The target is a DinB family protein from Streptomycetaceae: MDPQDLQTDFFRAADETAVQLVMAEAEQPPAEVFDTVRARRIDPTTVLPHLVAAALGHQDPAADGPDRSVWPTGPQPWDTEGPGTPVDFEDPWMTGPWVVQLTDDTRDALAGIERRHLPELTSRWARTEELKTVEPTQLMTLIHHLSVLARRARKAEQHLYCALTA

The starting binder is a nanobody, numbered sequentially along its chain: EVQLLESGGGEVQPGGSLRLSCAASGFTVSLYPMHWYRQAPGKQREWVSTIFPFGGTAYAESVKGRFTISRDNAKNTLYLQMSSLRAEDTAVYYCARLTLRKKPTLVWGQGTLVTVKP

Modelled complex:
Amino acid sequence: MDPQDLQTDFFRAADETAVQLVMAEAEQPPAEVFDTVRARRIDPTTVLPHLVAAALGHQDPAADGPDRSVWPTGPQPWDTEGPGTPVDFEDPWMTGPWVVQLTDDTRDALAGIERRHLPELTSRWARTEELKTVEPTQLMTLIHHLSVLARRARKAEQHLYCALTA
Amino acid sequence: EVQLLESGGGEVQPGGSLRLSCAASGFTVSLYPMHWYRQAPGKQREWVSTIFPFGGTAYAESVKGRFTISRDNAKNTLYLQMSSLRAEDTAVYYCARLTLRKKPTLVWGQGTLVTVKP
């Protein structure tokens, strides 16, 4: 059995309430409810931005962190002040899953990727250290699927989300 | 296999600064909550700081404003920047990751010693 890696699933949904309802019911994972692209080990804050930058013709990702946490919904540990409380290992923030909403700028950049751009974008994105072990054809297929997902989201006036699960 | 290796400890004067590193292997550090703990002589191990997926951070009250947790995802390395060090900060410092098995437990490194001289 391979070591368990966190799954990074990208999906589209109408709003955070729709996402939170699915996560709270716990009977089905988001991928069984929402239109989803599985993108294992693609960190939306450190890996995906390199693709977005390449798609926009930029050399470096914007230092932008407006991805908004959608799940868990309980008190965030970094908002707590009071006395130094030990970390609670049963706190959902410690165990996951975690979901963020991506910016609409990210959605739109991905939606603008065309098939003719895929070979060049694959080459540029593959320079990312985290991706050096990924087969180029798998990376190109992933870019294509993310672009299709993003186009569907934009057409439906939806947002993109990323879920990390164990 | 999950391995954590702390480094960067040493002796420092009060008010000084030190940066600890934790090189991780066997997992991707940015995808898990990562923690620093410390253990002073004769005391129980105590929580110091946590960094979460997507970048949120939390700190024990005793270090808030003086310590900064961060990570370098390209190097798969966790950091603790310590400033305004005090004698009570003298301890062995450990980085840790929580296992996500049915009974959550912490996986620890071997630790790095920080000594703040009087």

Every structure and every verdict on binding here comes from prediction, not measurement.

## Trial 1: F54V

We begin in the binder's CDR2 with F54V. F54 nestles among the target's P44, T45, W98, V100 and L164. Predicted affinity after F54V stands below that of the starting design, which remains our parent, the best design so far. The variant cannot be placed reliably on the target, but valine is probably too short to fill this largely hydrophobic pocket.

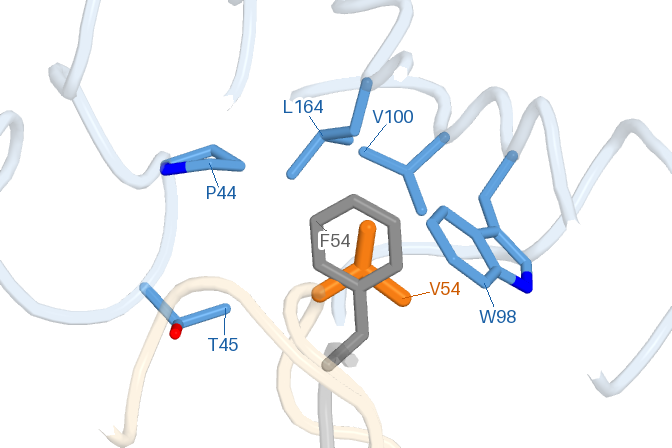
F54V beside target P44, T45, W98, V100 and L164, with the old side chain gray, the new one orange and the target's residues blue. Dashes in these pictures mark polar contacts in a single prediction; the text goes by what most predictions agree on, which may be fewer bonds.

## Trial 2: V29S, T99R, L100R

Now take V29S in CDR1 with T99R and L100R in CDR3. Only L100 has steady partners, the target's T95 and A166. With these substitutions, binding is expected to decrease relative to the parent. No dependable bound structure emerges, so we cannot tell which change is responsible.

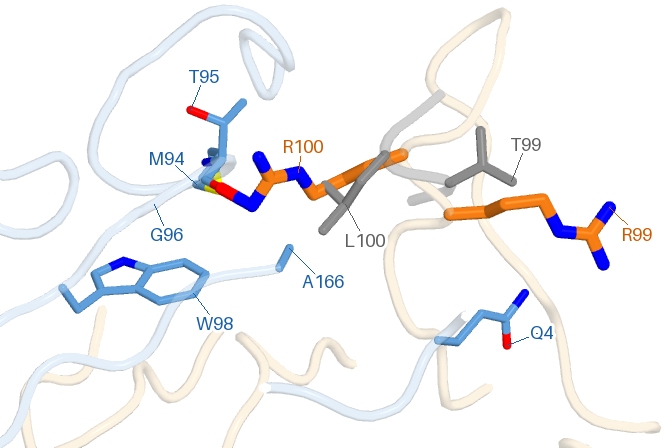
L100R and T99R near target Q4, M94, T95, G96, W98 and A166.

## Trial 3: S30K

S30K replaces a CDR1 serine that hydrogen-bonds to the target's D43. The variant is predicted to lose affinity. You might expect lysine to pair with aspartate, but the binder finds no convincing position. Perhaps this spot has room only for a very small side chain.

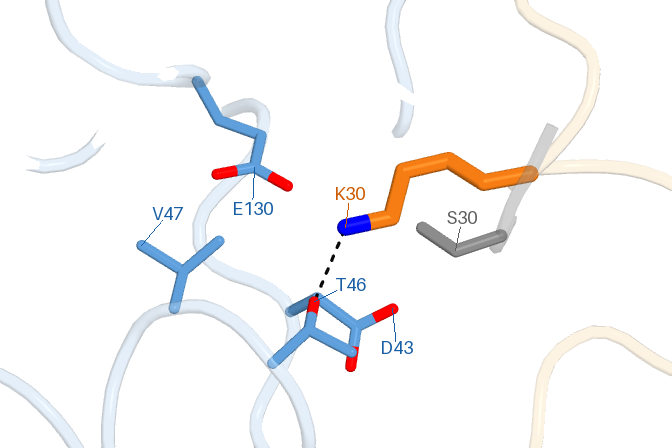
S30K with target D43, T46, V47 and E130.

## Trial 4: L31F

Next door, L31F changes a leucine resting against the target's L6, R41, D43 and L164. The model says L31F strengthens the interface, and this variant becomes the parent.

F31 keeps L6, R41 and L164, and touches the target's T8 in place of D43. Elsewhere, binder T28 gains hydrogen bonds to target D5, and binder H35 meets target V87. The larger ring plausibly covers this partly nonpolar patch better and helps seat CDR1.

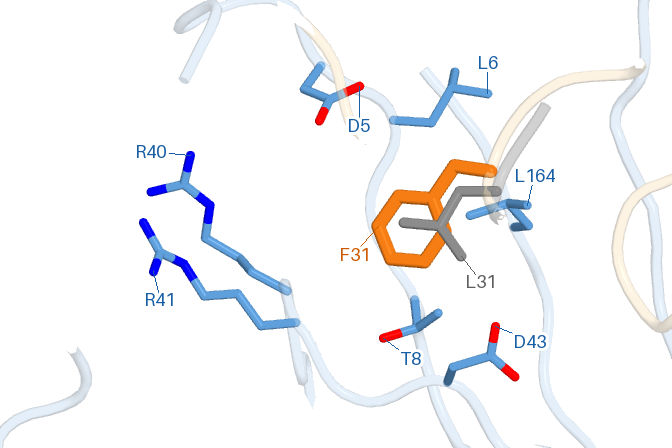
L31F among target D5, L6, T8, R41, D43 and L164.

## Trial 5: G56K

Back in CDR2, G56K puts a long, charged side chain where glycine only grazes the target's W78. Computed affinity falls below the parent's. K56 does lie against W78, but binder T28 loses its hydrogen bonds to target D5, and F31 trades target T8 for D5. Accommodating lysine seems to disturb CDR1, a cost that a new bond from F54's backbone to target T45 does not repay.

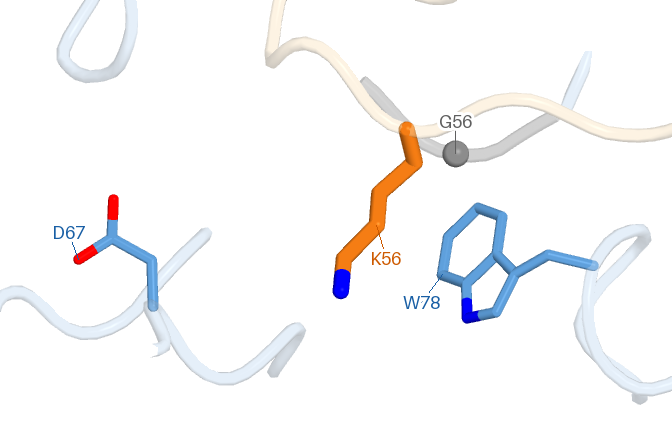
G56K beside target D67 and W78.

## Trial 6: G26H

G26H alters a CDR1 glycine whose backbone hydrogen-bonds to the backbone of the target's D2. With histidine there, binding is expected to increase, so we carry G26H forward alongside L31F.

H26 leans on target P3 in place of that bond, and the binder's framework W47 picks up target P86. Aromatic rings often sit well against proline, which may explain the gain.

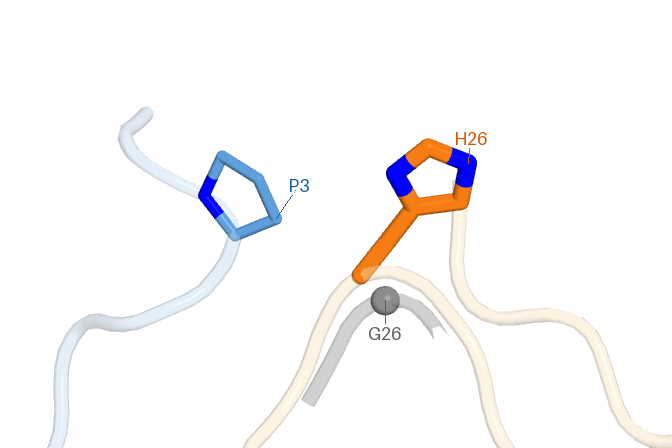
G26H beside target P3.

## Trial 7: S30T

S30T adds just a methyl group to the CDR1 serine, which in this parent lightly brushes target D43. The variant is predicted to lose a great deal of affinity.

T30 presses against D43, while its neighbor F31 loses target T8. Binder H35 moves from target V87 to M94, and W47 leaves target P86. As with lysine, extra bulk here may nudge the loop out of place.

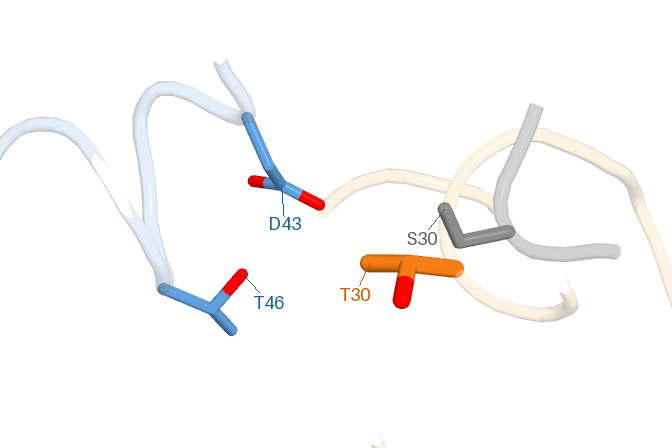
S30T with target D43 and T46.

## Trial 8: S30T, G56K, L100R

Here each CDR gets a substitution: S30T, G56K and L100R. S30 and G56 skim the target's D43 and W78 respectively, and L100 lies against its L6 and T95. The model says the combination greatly weakens the interface.

R100 forms a salt bridge with target E90 and a hydrogen bond to the F89 backbone. Yet the binder shifts, and CDR1 gives up contacts with target T8, L6 and V87. S30T and G56K have each hurt alone, making them the likelier causes.

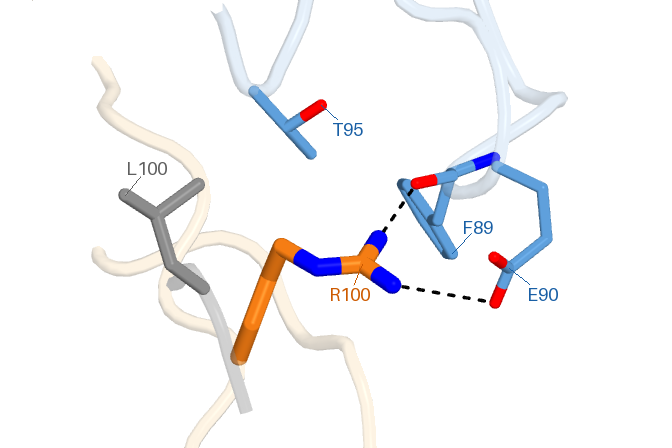
L100R with target F89, E90 and T95, the old binder overlaid on the new pose.

## Trial 9: F27E

F27E swaps a CDR1 ring, in only glancing contact with target P3, for an acid. Predicted affinity stands far below the parent's. E27 sits against P3, but binder H35 and W47 lose target V87 and P86. Phenylalanine at this position commonly braces CDR1 from within, a job that glutamate would probably do poorly.

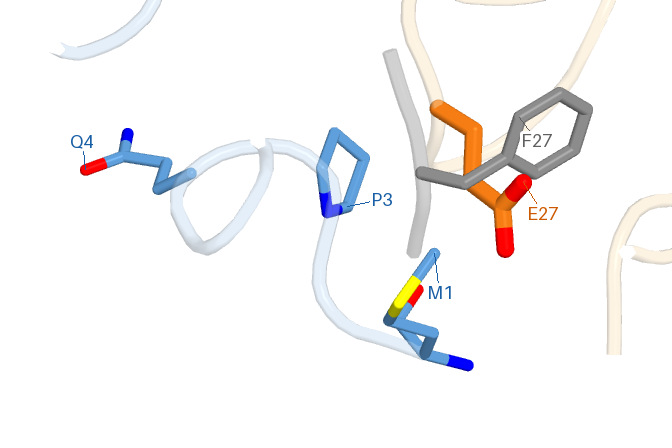
F27E near target M1, P3 and Q4.

## Trial 10: S30T, T99D, L100R

S30T and L100R return, now with T99D in CDR3. S30 brushes target D43, T99 has no consistent partner, and L100 touches target L6 and T95. Once all three are in place, binding is expected to decrease.

R100 keeps T95, leaves L6 and bonds to the target's F89 backbone. Binder Y32 gains a bond to the target's Q4 backbone, while H35 loses target V87. S30T could account for the drop, though this trial does not separate the substitutions.

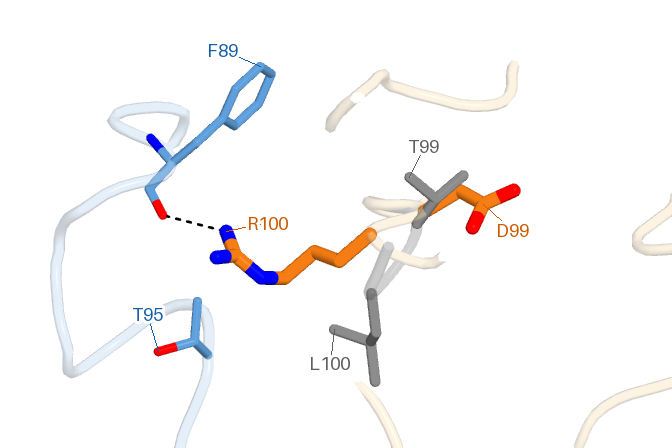
L100R and T99D with target F89 and T95, the old binder overlaid on the new pose.

## Trial 11: T105E

T105E puts a negative charge in CDR3, where threonine just reaches the target's F89. The variant is predicted to keep about the same affinity, and the parent stays. E105 makes no lasting contact, so it probably faces solvent, where charge costs little.

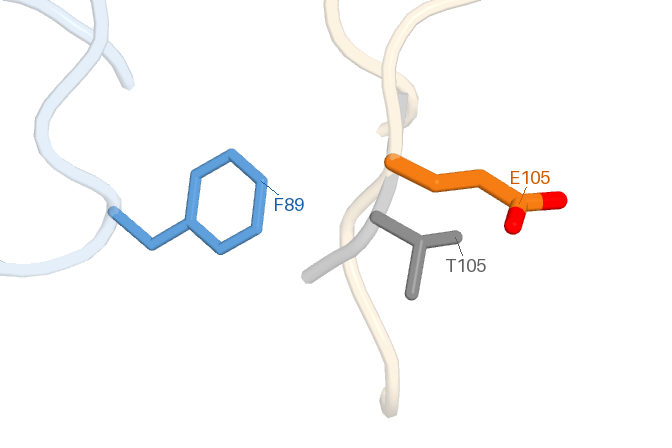
T105E near target F89.

## Trial 12: Y32V, F54A, G56M

Consider Y32V in CDR1 with F54A and G56M in CDR2. Y32 rests on target L6, F54 fills the pocket around target W98, and G56 grazes target W78. The model says these substitutions weaken the interface severely.

V32 loses contact, and A54 retains only the target's V100 and L164. M56 reaches target S69, W93, W98 and V100, but the binder shifts and its F31 leaves target T8 and L164. Methionine apparently cannot make up for two missing rings, and may itself contribute to the shift.

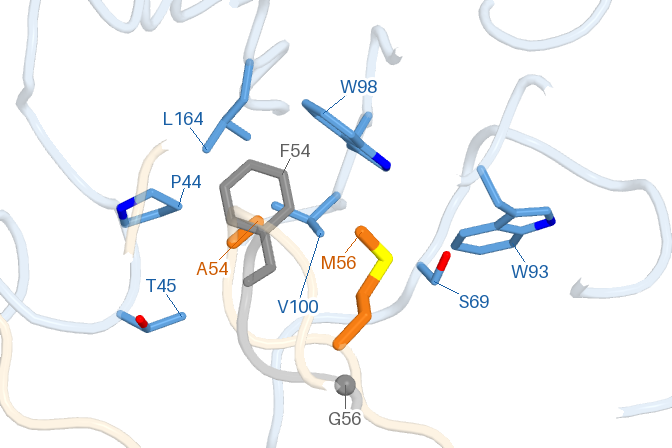
F54A and G56M among target P44, T45, S69, W93, W98, V100 and L164.

## Trial 13: A58S, L100R, T105E

Now A58S in CDR2 joins L100R and T105E. A58 sits at the fringe of target P77 and W78, L100 contacts target L6 and T95, and T105 skims target F89. Predicted affinity stands above the parent's, and all three substitutions pass into the new parent.

S58 hydrogen-bonds to the backbone of P77. R100 bonds to the backbone of T95 while still lying against L6, and E105 hardly engages F89. Since T105E alone is about neutral, the new hydrogen bonds are a plausible explanation, but we cannot credit either individually.

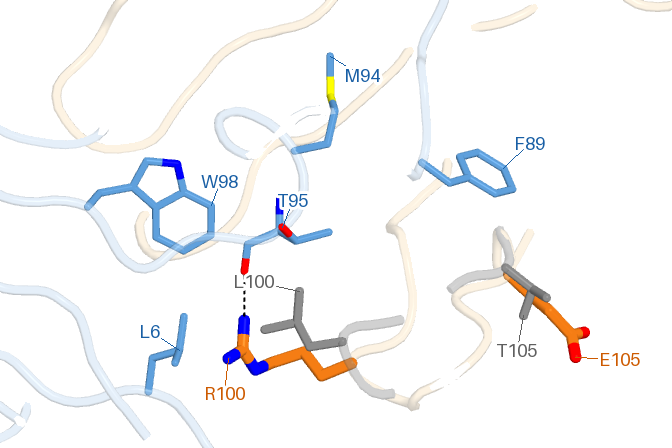
L100R and T105E with target L6, F89, M94, T95 and W98.

## Trial 14: F27Y

F27Y adds a hydroxyl to the CDR1 ring, which now faintly touches target M1 and D5. With tyrosine there, binding is expected to decrease sharply.

Y27 contacts target R41, while binder F31 loses both R41 and T8, and T28 loses its backbone bond to target D5. The hydroxyl may draw the ring out of its usual place and rearrange the loop.

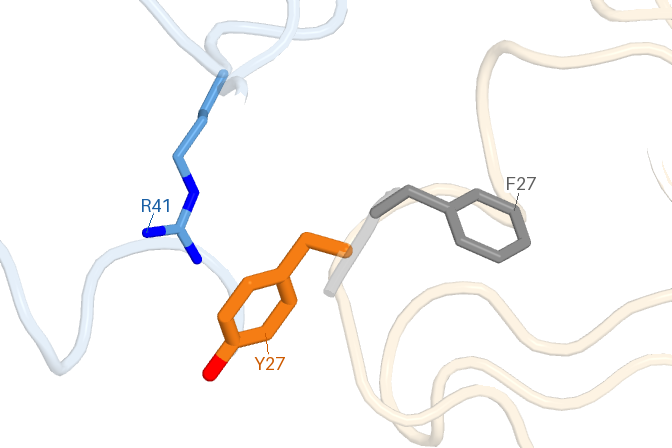
F27Y with target R41, the old binder overlaid on the new pose.

## Trial 15: G56K

We revisit G56K on the current parent, whose glycine still only grazes target W78. The variant is predicted to lose much of its affinity. K56 scarcely reaches target Q76 and W93, the binder shifts, and CDR1 again loses its hydrogen bonds to target D5 and its contact with T8. A long side chain here seems incompatible with the way CDR1 sits.

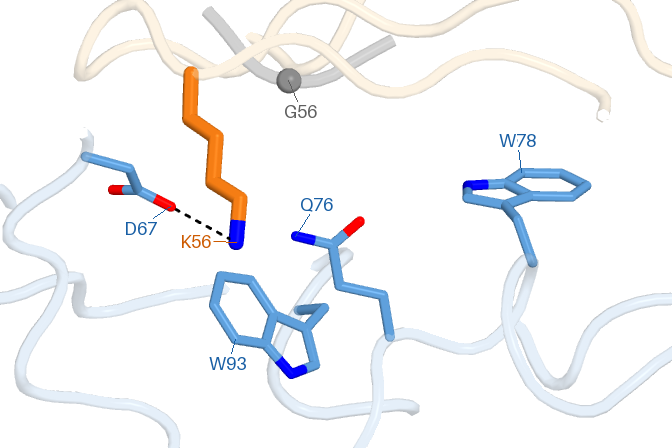
G56K near target D67, Q76, W78 and W93.

## What this target wants

The best design comes from trial 13 and carries G26H, L31F, A58S, L100R and T105E. It is predicted to bind far better than the start, with moderate confidence in the modelled interface.

Here is its sequence: EVQLLESGGGEVQPGGSLRLSCAASHFTVSFYPMHWYRQAPGKQREWVSTIFPFGGTSYAESVKGRFTISRDNAKNTLYLQMSSLRAEDTAVYYCARLTRRKKPELVWGQGTLVTVKP

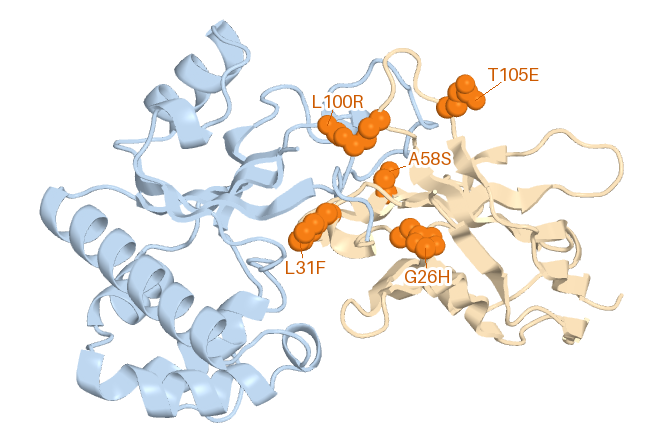
The final complex, with the target pale blue, the binder pale orange and side chains that differ from the start as orange spheres.

So what do the predictions favor? First, aromatic anchors: binder F31 against target L6, T8, R41 and L164, and binder F54 in the pocket lined by P44, W98 and V100. Around them, the binder's P33, F52, L98 and L106 cover target W78, F89, W93, M94 and W98, although no trial varies these positions.

Second, they favor polar residues that reach the target's backbone, namely S58 and R100, which succeed as part of a combination. Histidine is preferred to glycine at binder position 26, though the final model shows the backbone bond to target D2 again rather than the P3 contact, leaving the reason uncertain. Position 105 accepts threonine or glutamate.

Finally, they favor keeping phenylalanine at binder position 27, serine at 30 and glycine at 56. Avoid polarity at 27, bulk at 30 or 56, and a smaller side chain at 54. In these models, a new local contact seldom pays if it pulls binder T28 off target D5 or binder F31 off target T8.